Q: The target is a gammaproteobacterial diguanylate cyclase: MANKESHPLSLAVIDLDHFKQVNDNYGHPAGDLVLQRVVALCQRHIAQVGTLCRWGGEEFVVLLPHMTQQEAYQRMESIRAEIAMHASQPQVTVSIGVVQYQQNESLLHLFNRADQAMYTAKSEGRNKVVGL
The starting binder is a nanobody: QVQLVESGGGLVQAGGSLRLSCAASGFTSEIVIMHWYRQAPGKEREWVAAILVSGSGTHYADSVKGRFTISRDNAKNTVYLQMNSLKPEDTAVYYCNVVAISPGFDIYEYWGQGTQVTVSS

This is the structural model for those sequences.
Amino acid sequence: MANKESHPLSLAVIDLDHFKQVNDNYGHPAGDLVLQRVVALCQRHIAQVGTLCRWGGEEFVVLLPHMTQQEAYQRMESIRAEIAMHASQPQVTVSIGVVQYQQNESLLHLFNRADQAMYTAKSEGRNKVVGL
Amino acid sequence: QVQLVESGGGLVQAGGSLRLSCAASGFTSEIVIMHWYRQAPGKEREWVAAILVSGSGTHYADSVKGRFTISRDNAKNTVYLQMNSLKPEDTAVYYCNVVAISPGFDIYEYWGQGTQVTVSS
């Protein structure tokens, strides 16, 4: 049964830009450290307010209960910016799609919209957050 | 109340196959994603595979792609990991992980106790 209490829910998909190149240029141990660093950065921004889930080798899903699209976008933009400005080598950026749950939407459809937004971020130059 | 029961582990020779099962029960929340993770002795827990509750979205770690298949039985709330062409490097405790969401959009994460897979040369 859908919740009619106007509880916002947002979801983000995060993918590391050019991660294959990181592994190719620096080796898998370096790539693993990059993943660990990105996870730690994400957790610092979302640990009290959401849940970070692994979705692929370099792809993550963030579940953000009780957040509107705008709140989630701002949180994801803070994460993107901190990752992009991090001085550690190898440097990486992330592309992020952010969506808000629409009433009567299936979770599968919500995930697909976030994934599409993330791919839009990649197609528009990477290192950015796209809201749909 | 909520239970994740892994089964299907064991000892197998290299090149062999095993099928792991994770039965999820007692959930009043909607399961969103189910994962398999593994942890080899002396190593960090690593992600292996993920599946959406619908069964249409599957993803794999590079180290297992093409050899392992994750699938789900919608009627039983059970996720499987078919492991083919097993290598000694696949030796680990395999953990089921479930992420679920309540109607009020609270998020819950559950872990199984793990099942041992040992691949001998």
């Amino acid at each position: 049964m859908a919740n009619k209490e106007s509880h916002p829910l947002s979801l983000a998909v995060i993918d590391l830009d050019h991660f294959k190149q990181v592994n190719d240029n620096y080796g898998h141990p370096a790539g693993d450290l990059v993943l660990q660093r990105v996870v730690a950065l994400c957790q610092r921004h979302i640990a009290q307010v959401g849940t970070l889930c692994r979705w692929g080798g370099e792809e993550f899903v963030v579940l953000l209960p009780h957040m509107t699209q705008q709140e989630a976008y701002q949180r994801m933009e803070s994460i993107r910016a901190e990752i992009a400005m991090h001085a550690s080598q190898p440097q990486v950026t992330v592309s992020i799609g952010v969506v808000q749950y629409q009433q009567n939407e299936s979770l599968l459809h919500l995930f697909n919209r976030a994934d599409q937004a993330m791919y839009t971020a990649k197609s528009e130059g990477r290192n950015k957050v796209v809201g749909l | 109340q909520v239970q994740l029961v892994e089964s299907g582990g064991g000892l197998v020779q290299a090149g062999g196959s095993l099928r792991l099962s994770c039965a999820a029960s007692g959930f009043t929340s909607e399961i969103v994603i189910m994962h398999w993770y593994r942890q080899a002795p002396g190593k960090e827990r690593e992600w292996v595979a993920a599946i959406l509750v619908s069964g249409s979205g599957t993803h794999y770690a590079d180290s297992v792609k093409g050899r392992f298949t994750i699938s789900r039985d919608n009627a039983k709330n059970t996720v499987y990991l078919q492991m083919n062409s097993l290598k000694p490097e696949d030796t680990a405790v395999y953990y089921c992980n479930v992420v679920a969401i309540s109607p009020g959009f609270d998020i819950y994460e559950y872990w199984g106790q793990g099942t041992q897979v040992t691949v001998s040369s």
How does it sit?

A: All structures and outcomes here are computed, not measured. Numbering runs sequentially along each chain, without an antibody scheme. The binder's Ile33, Trp47, Ala50, Leu52 and His59 surround target Trp55. CDR1 also reaches the target's helical Leu107 and Phe111, while CDR3 lies against strand residues including Leu9, Thr51 and Leu63.

Q: Binder Val32 in CDR1 contacts target Leu107 and Phe111; Ile107 in CDR3 contacts target Thr51, Leu63 and Pro65. Does V32I with I107L at least match the start?

A: No, it is predicted to fall far short, with no reliable placement on the target. Both mutations keep the hydrophobic character, so shape may be the problem, but this pair cannot show where.

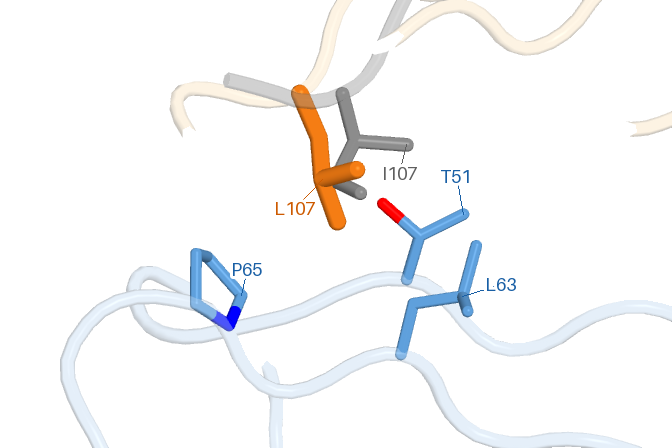
I107L is shown with the old side chain gray, the new one orange, and target Thr51, Leu63 and Pro65 blue. Each close-up shows one of several predicted models, with close polar atoms joined by dashes; the description keeps to bonds found in a majority of the models.

Q: CDR1's Ile33 rests against target Cys53, Trp55 and Phe111. Does I33F compromise recognition?

A: No, predicted recognition improves, making this the running best. Phe33 meets target Trp55 and Val61; its larger ring probably fills this hydrophobic patch more fully.

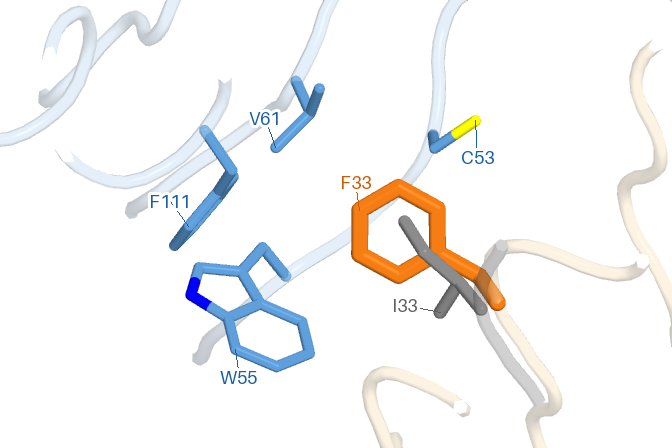
I33F is shown with target Cys53, Trp55, Val61 and Phe111.

Q: CDR2's Ser54 grazes target Leu108, and CDR3's Ile101 contacts target Leu9. Is binding impaired by S54P with I101G?

A: Yes, severely in the prediction, which finds no convincing pose. Proline restricts the backbone, while glycine loosens it and removes a hydrophobic side chain; either could unsettle a loop.

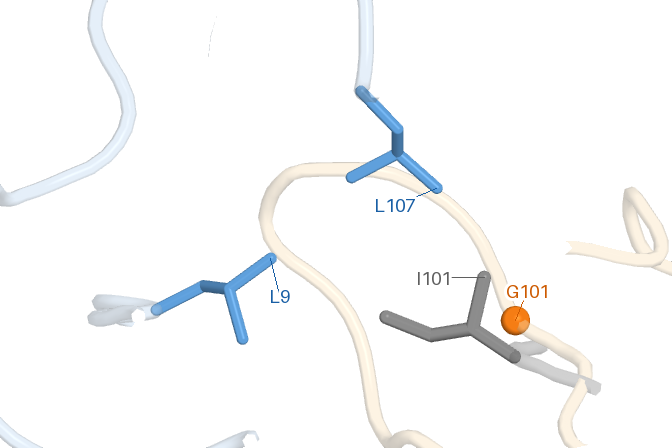
I101G is shown with target Leu9 and Leu107.

Q: CDR3's Asp106 hydrogen-bonds to target His66. Is binding lost with D106N?

A: Predicted binding declines. Asn106 keeps the hydrogen bond, so the missing negative charge may be what matters.

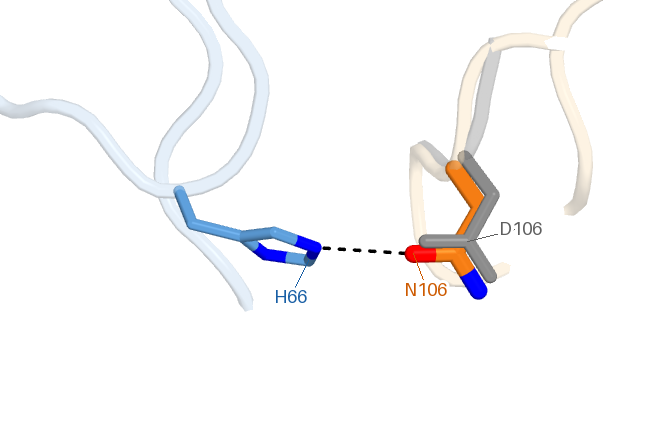
D106N is shown beside target His66.

Q: CDR2's Ala50 touches target Trp55, and CDR3's Val99 touches target Cys53. I need something as good as the running best. Does A50F with V99M clear that bar?

A: No, it is predicted to fall far below it, without a dependable pose. Both side chains grow, and either may overcrowd the middle of the interface.

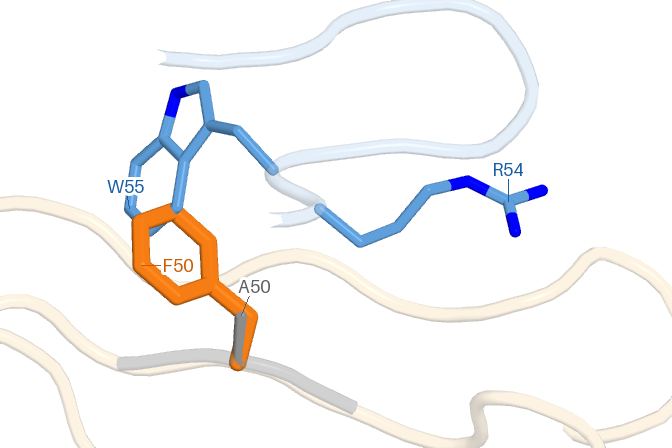
A50F, laid onto the earlier design's pose, is shown with target Arg54 and Trp55.

Q: CDR2's Ser56 has no consistent target contact. Does S56M compromise recognition?

A: No, modelled recognition is essentially unaffected. Met56 brushes target Leu108, and binder Phe33 picks up target Cys53, apparently too little to matter. The mutation is not kept.

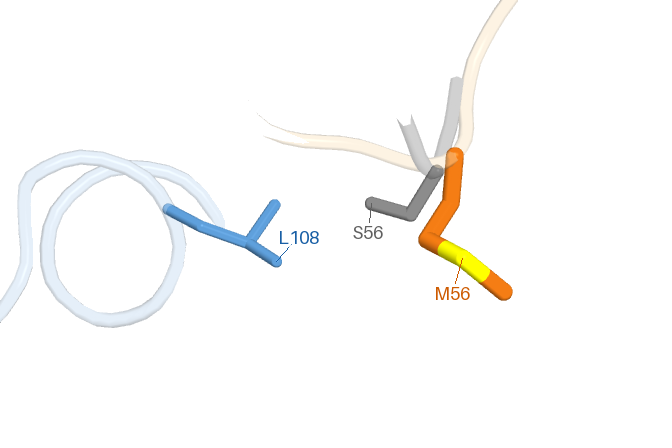
S56M is shown beside target Leu108.

Q: CDR1's Glu30 lies against target Leu107. Is binding impaired by E30F?

A: Yes, it is predicted to weaken. Phe30 touches the same leucine, so the contacts do not explain the decline.

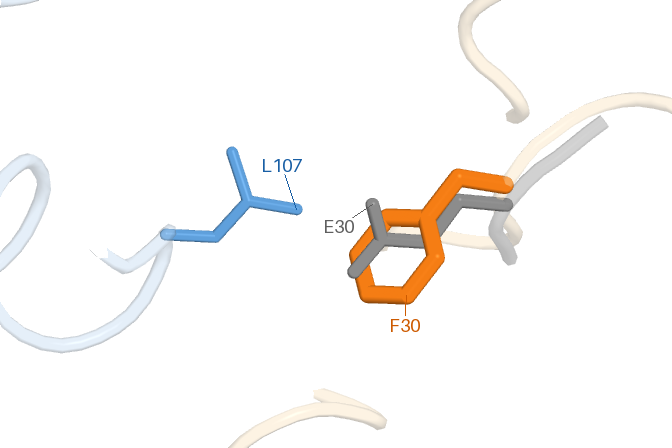
E30F is shown beside target Leu107.

Q: Is binding lost if E30V puts a smaller side chain at that Leu107 contact?

A: Computed binding declines again, and Val30 only grazes the leucine. With both a large and a small hydrophobic replacement faring worse, this position may prefer a polar residue.

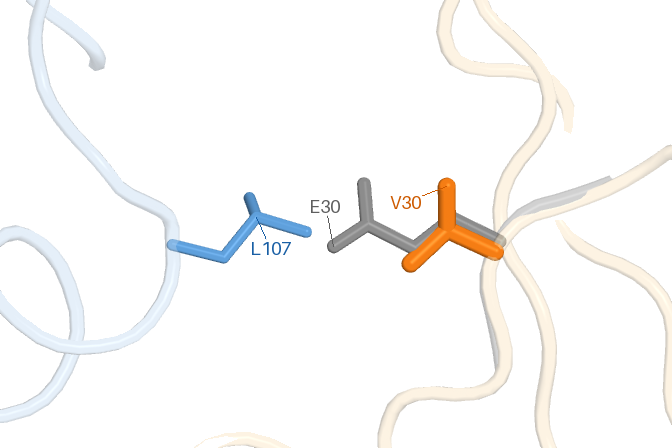
E30V is shown beside target Leu107.

Q: Binder Ser54 skims target Leu108, and CDR3's Phe105 contacts target His7, Leu9 and Tyr101. Does S54A with F105L measure up to the running best?

A: Yes, it surpasses it in the prediction, and both mutations carry forward. Ala54 still skims Leu108, while Leu105 keeps Leu9 and Tyr101 but leaves His7. Binder Phe33 gains target Cys53, and binder Ile101 loses target Leu9. The loops may settle more comfortably, though neither mutation can be credited alone.

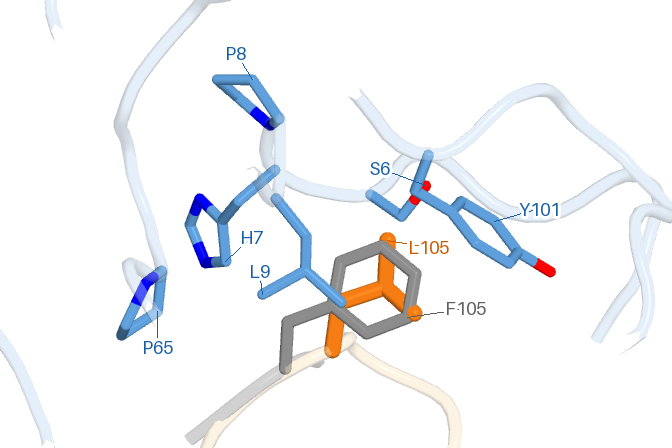
F105L is shown with target residues including His7, Leu9, Pro65 and Tyr101.

Q: In CDR2, Leu52 contacts target Trp55 and Phe111, and Gly57 just reaches Trp55. Does L52I with G57V compromise recognition?

A: Yes, predicted recognition suffers. Ile52 keeps both partners, while Val57 has no stable contact. Branching close to the backbone may suit this loop poorly at either position.

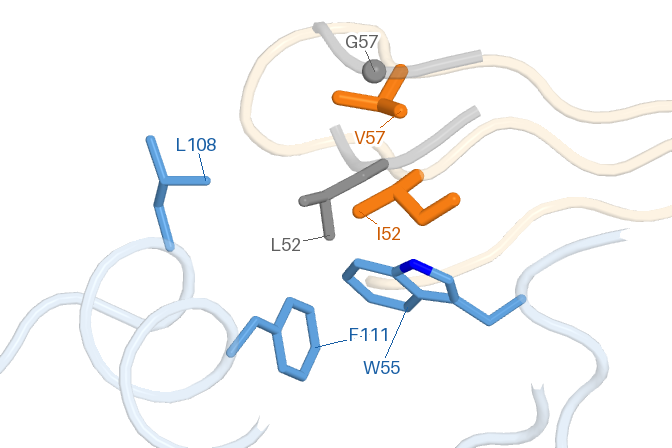
L52I and G57V are shown with target Trp55, Leu108 and Phe111.

Q: Is binding impaired by L52F, at that same contact with target Trp55 and Phe111?

A: Not at all; it is predicted to strengthen, giving a new running best. Phe52 keeps both partners and adds target Leu108, while binder Asp106 and the Gly104 backbone gain hydrogen bonds to target His7. A broad ring plausibly fits this aromatic surface better.

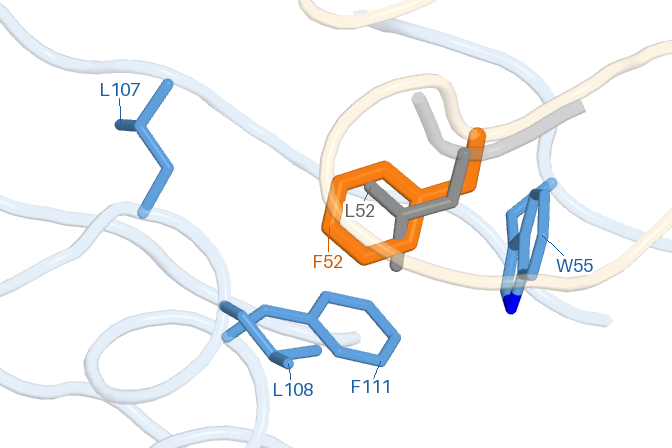
L52F is shown with target Trp55, Leu107, Leu108 and Phe111.

Q: CDR1's Met34 makes no lasting target contact, and binder Gly57 only brushes target Trp55. Is binding lost with M34E and G57R?

A: No, predicted binding rises, and both join the running best. Arg57 lies against target Trp55 and Phe111 and hydrogen-bonds to target Asn112. Glu34 makes no steady contact, and the two bonds to target His7 disappear. Arginine's contacts are a tempting explanation, but the pair does not isolate them.

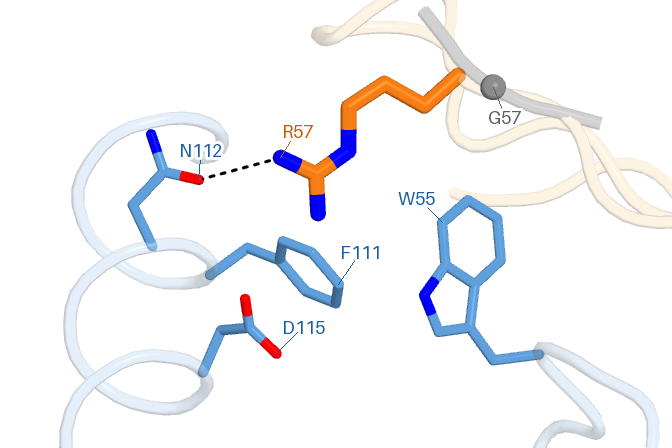
G57R is shown with target Trp55, Phe111, Asn112 and Asp115.

Q: Binder Val32 now only grazes target Leu107. Does V32I alone hold up against the running best?

A: Yes, it roughly matches it in the prediction, but is not kept. Ile32 sits more firmly on Leu107 without evident benefit. This casts suspicion on I107L in the earlier pair, although the surrounding design has changed.

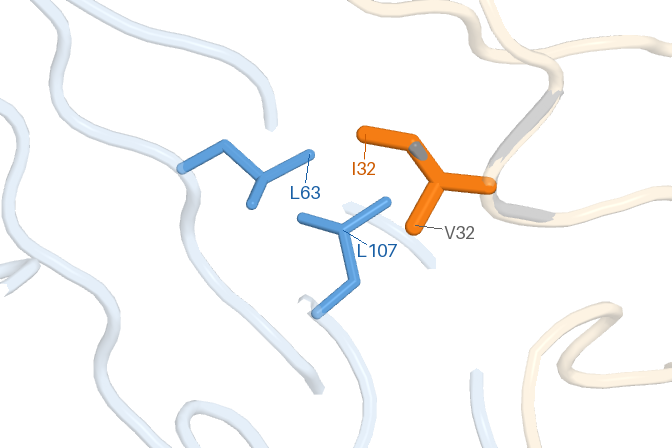
V32I is shown with target Leu63 and Leu107.

Q: Binder Ile107 contacts target Thr51, Leu63 and Pro65. Does I107V compromise recognition?

A: No, computed recognition is about the same, and Ile107 stays. Val107 gives up Thr51, and binder Ile101 loses target Leu107, but both hydrogen bonds to target His7 return. Valine shares isoleucine's branching near the backbone, which leucine lacks and this site may favor.

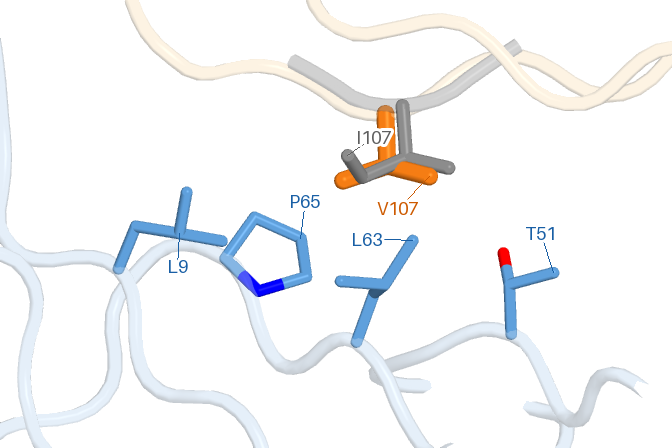
I107V is shown with target Leu9, Thr51, Leu63 and Pro65.

Q: Binder Phe52 nestles against target Trp55, Leu108 and Phe111. Is binding impaired by F52K?

A: Yes, predicted binding drops sharply. Lys52 keeps Trp55 and Phe111 but loses Leu108. Binder Arg57 loses target Phe111 and Asn112, although binder Val32 gains Phe111. Placing a charge in this hydrophobic patch is probably costly.

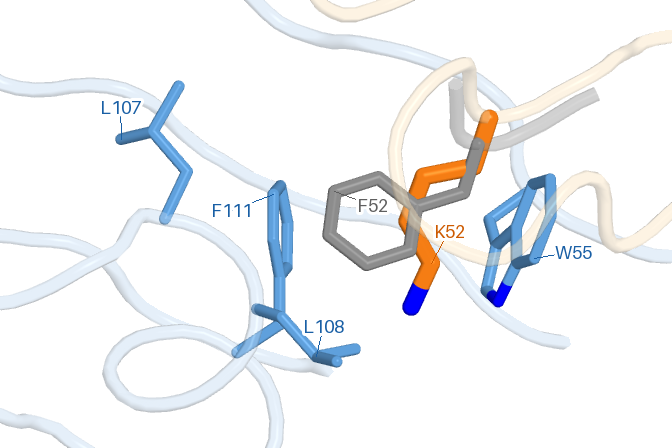
F52K is shown with target Trp55, Leu107, Leu108 and Phe111.

Q: Binder Arg57 engages target Trp55, Phe111 and Asn112. Is binding lost with R57S?

A: No, it is predicted to be preserved, though Arg57 stays. Ser57 touches only Trp55, so arginine's extra contacts seem dispensable. The earlier gain might instead come from replacing glycine or from M34E.

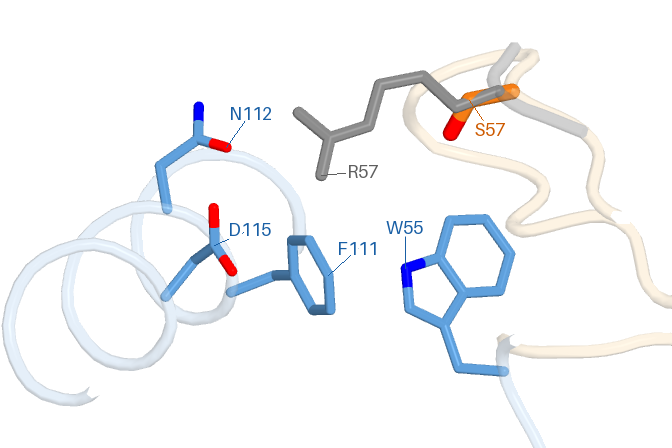
R57S is shown with target Trp55, Phe111, Asn112 and Asp115.

Q: Binder Glu30 rests on target Leu107, which binder Val32 grazes. Is E30T with V32I as good as the running best?

A: Yes, the prediction puts them about level, and neither mutation is kept. Both new residues lightly touch Leu107, and Ile32 also brushes target Leu63. Tolerance of threonine fits a polar preference at position 30, though V32I could be compensating.

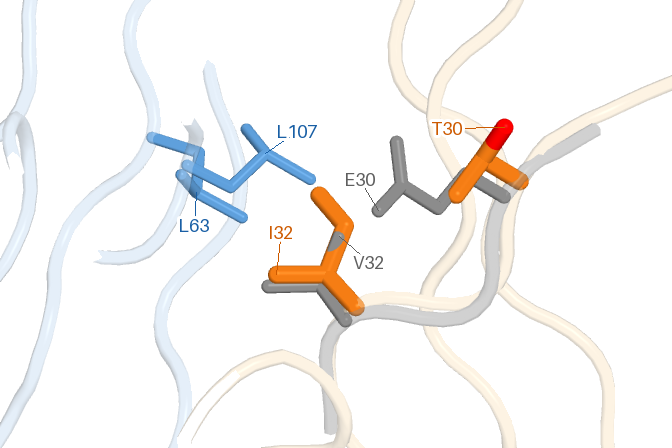
V32I and E30T are shown with target Leu63 and Leu107.

Q: Binder Phe52 contacts target Trp55, Leu108 and Phe111, and binder Leu105 contacts target Leu9 and Tyr101. Does F52L with L105N compromise recognition?

A: Yes, modelled recognition worsens. Leu52 loses Leu108. Asn105 keeps Leu9 and hydrogen-bonds to the backbone of target His7 but loses Tyr101, and binder Phe33 loses target Cys53. Undoing the favorable L52F probably contributes, leaving asparagine's own effect uncertain.

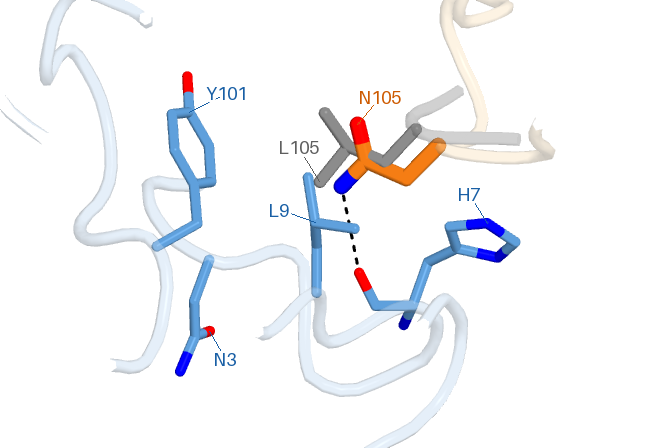
L105N is shown with target Asn3, His7, Leu9 and Tyr101.

Q: Which design comes out best overall?

A: The one carrying I33F, M34E, L52F, S54A, G57R and F105L. It is predicted to bind far better than the start, with a confidently modelled interface.
Its sequence is: QVQLVESGGGLVQAGGSLRLSCAASGFTSEIVFEHWYRQAPGKEREWVAAIFVAGSRTHYADSVKGRFTISRDNAKNTVYLQMNSLKPEDTAVYYCNVVAISPGLDIYEYWGQGTQVTVSS

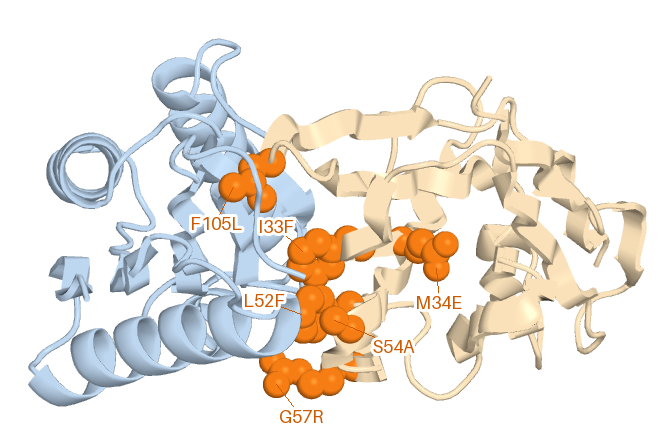
The final complex is shown with the target pale blue, the binder pale orange, and side chains that differ from the start as orange spheres.

Q: What does this target want from a binder?

A: The predictions favor aromatic rings at binder positions 33 and 52, against the hydrophobic surface around target Trp55 and Phe111. Each phenylalanine helps as a single mutation. Binder Trp47, Ala50 and His59 complete the enclosure of Trp55, while binder His35 hydrogen-bonds to the backbone of target Arg54. Position 57 accepts arginine or serine.

In CDR3, they favor aspartate over asparagine at 106, beside target His66, and isoleucine or valine at 107, against target Leu63 and Pro65. Leucine at 105 does well, though it arrives together with Ala54. Position 30 in CDR1 seems best kept polar.

They argue against lysine at 52 and phenylalanine or valine at 30. With less certainty, because the mutations come in pairs, they also discourage extra bulk at 50 and 99, proline at 54 with glycine at 101, and leucine at 107.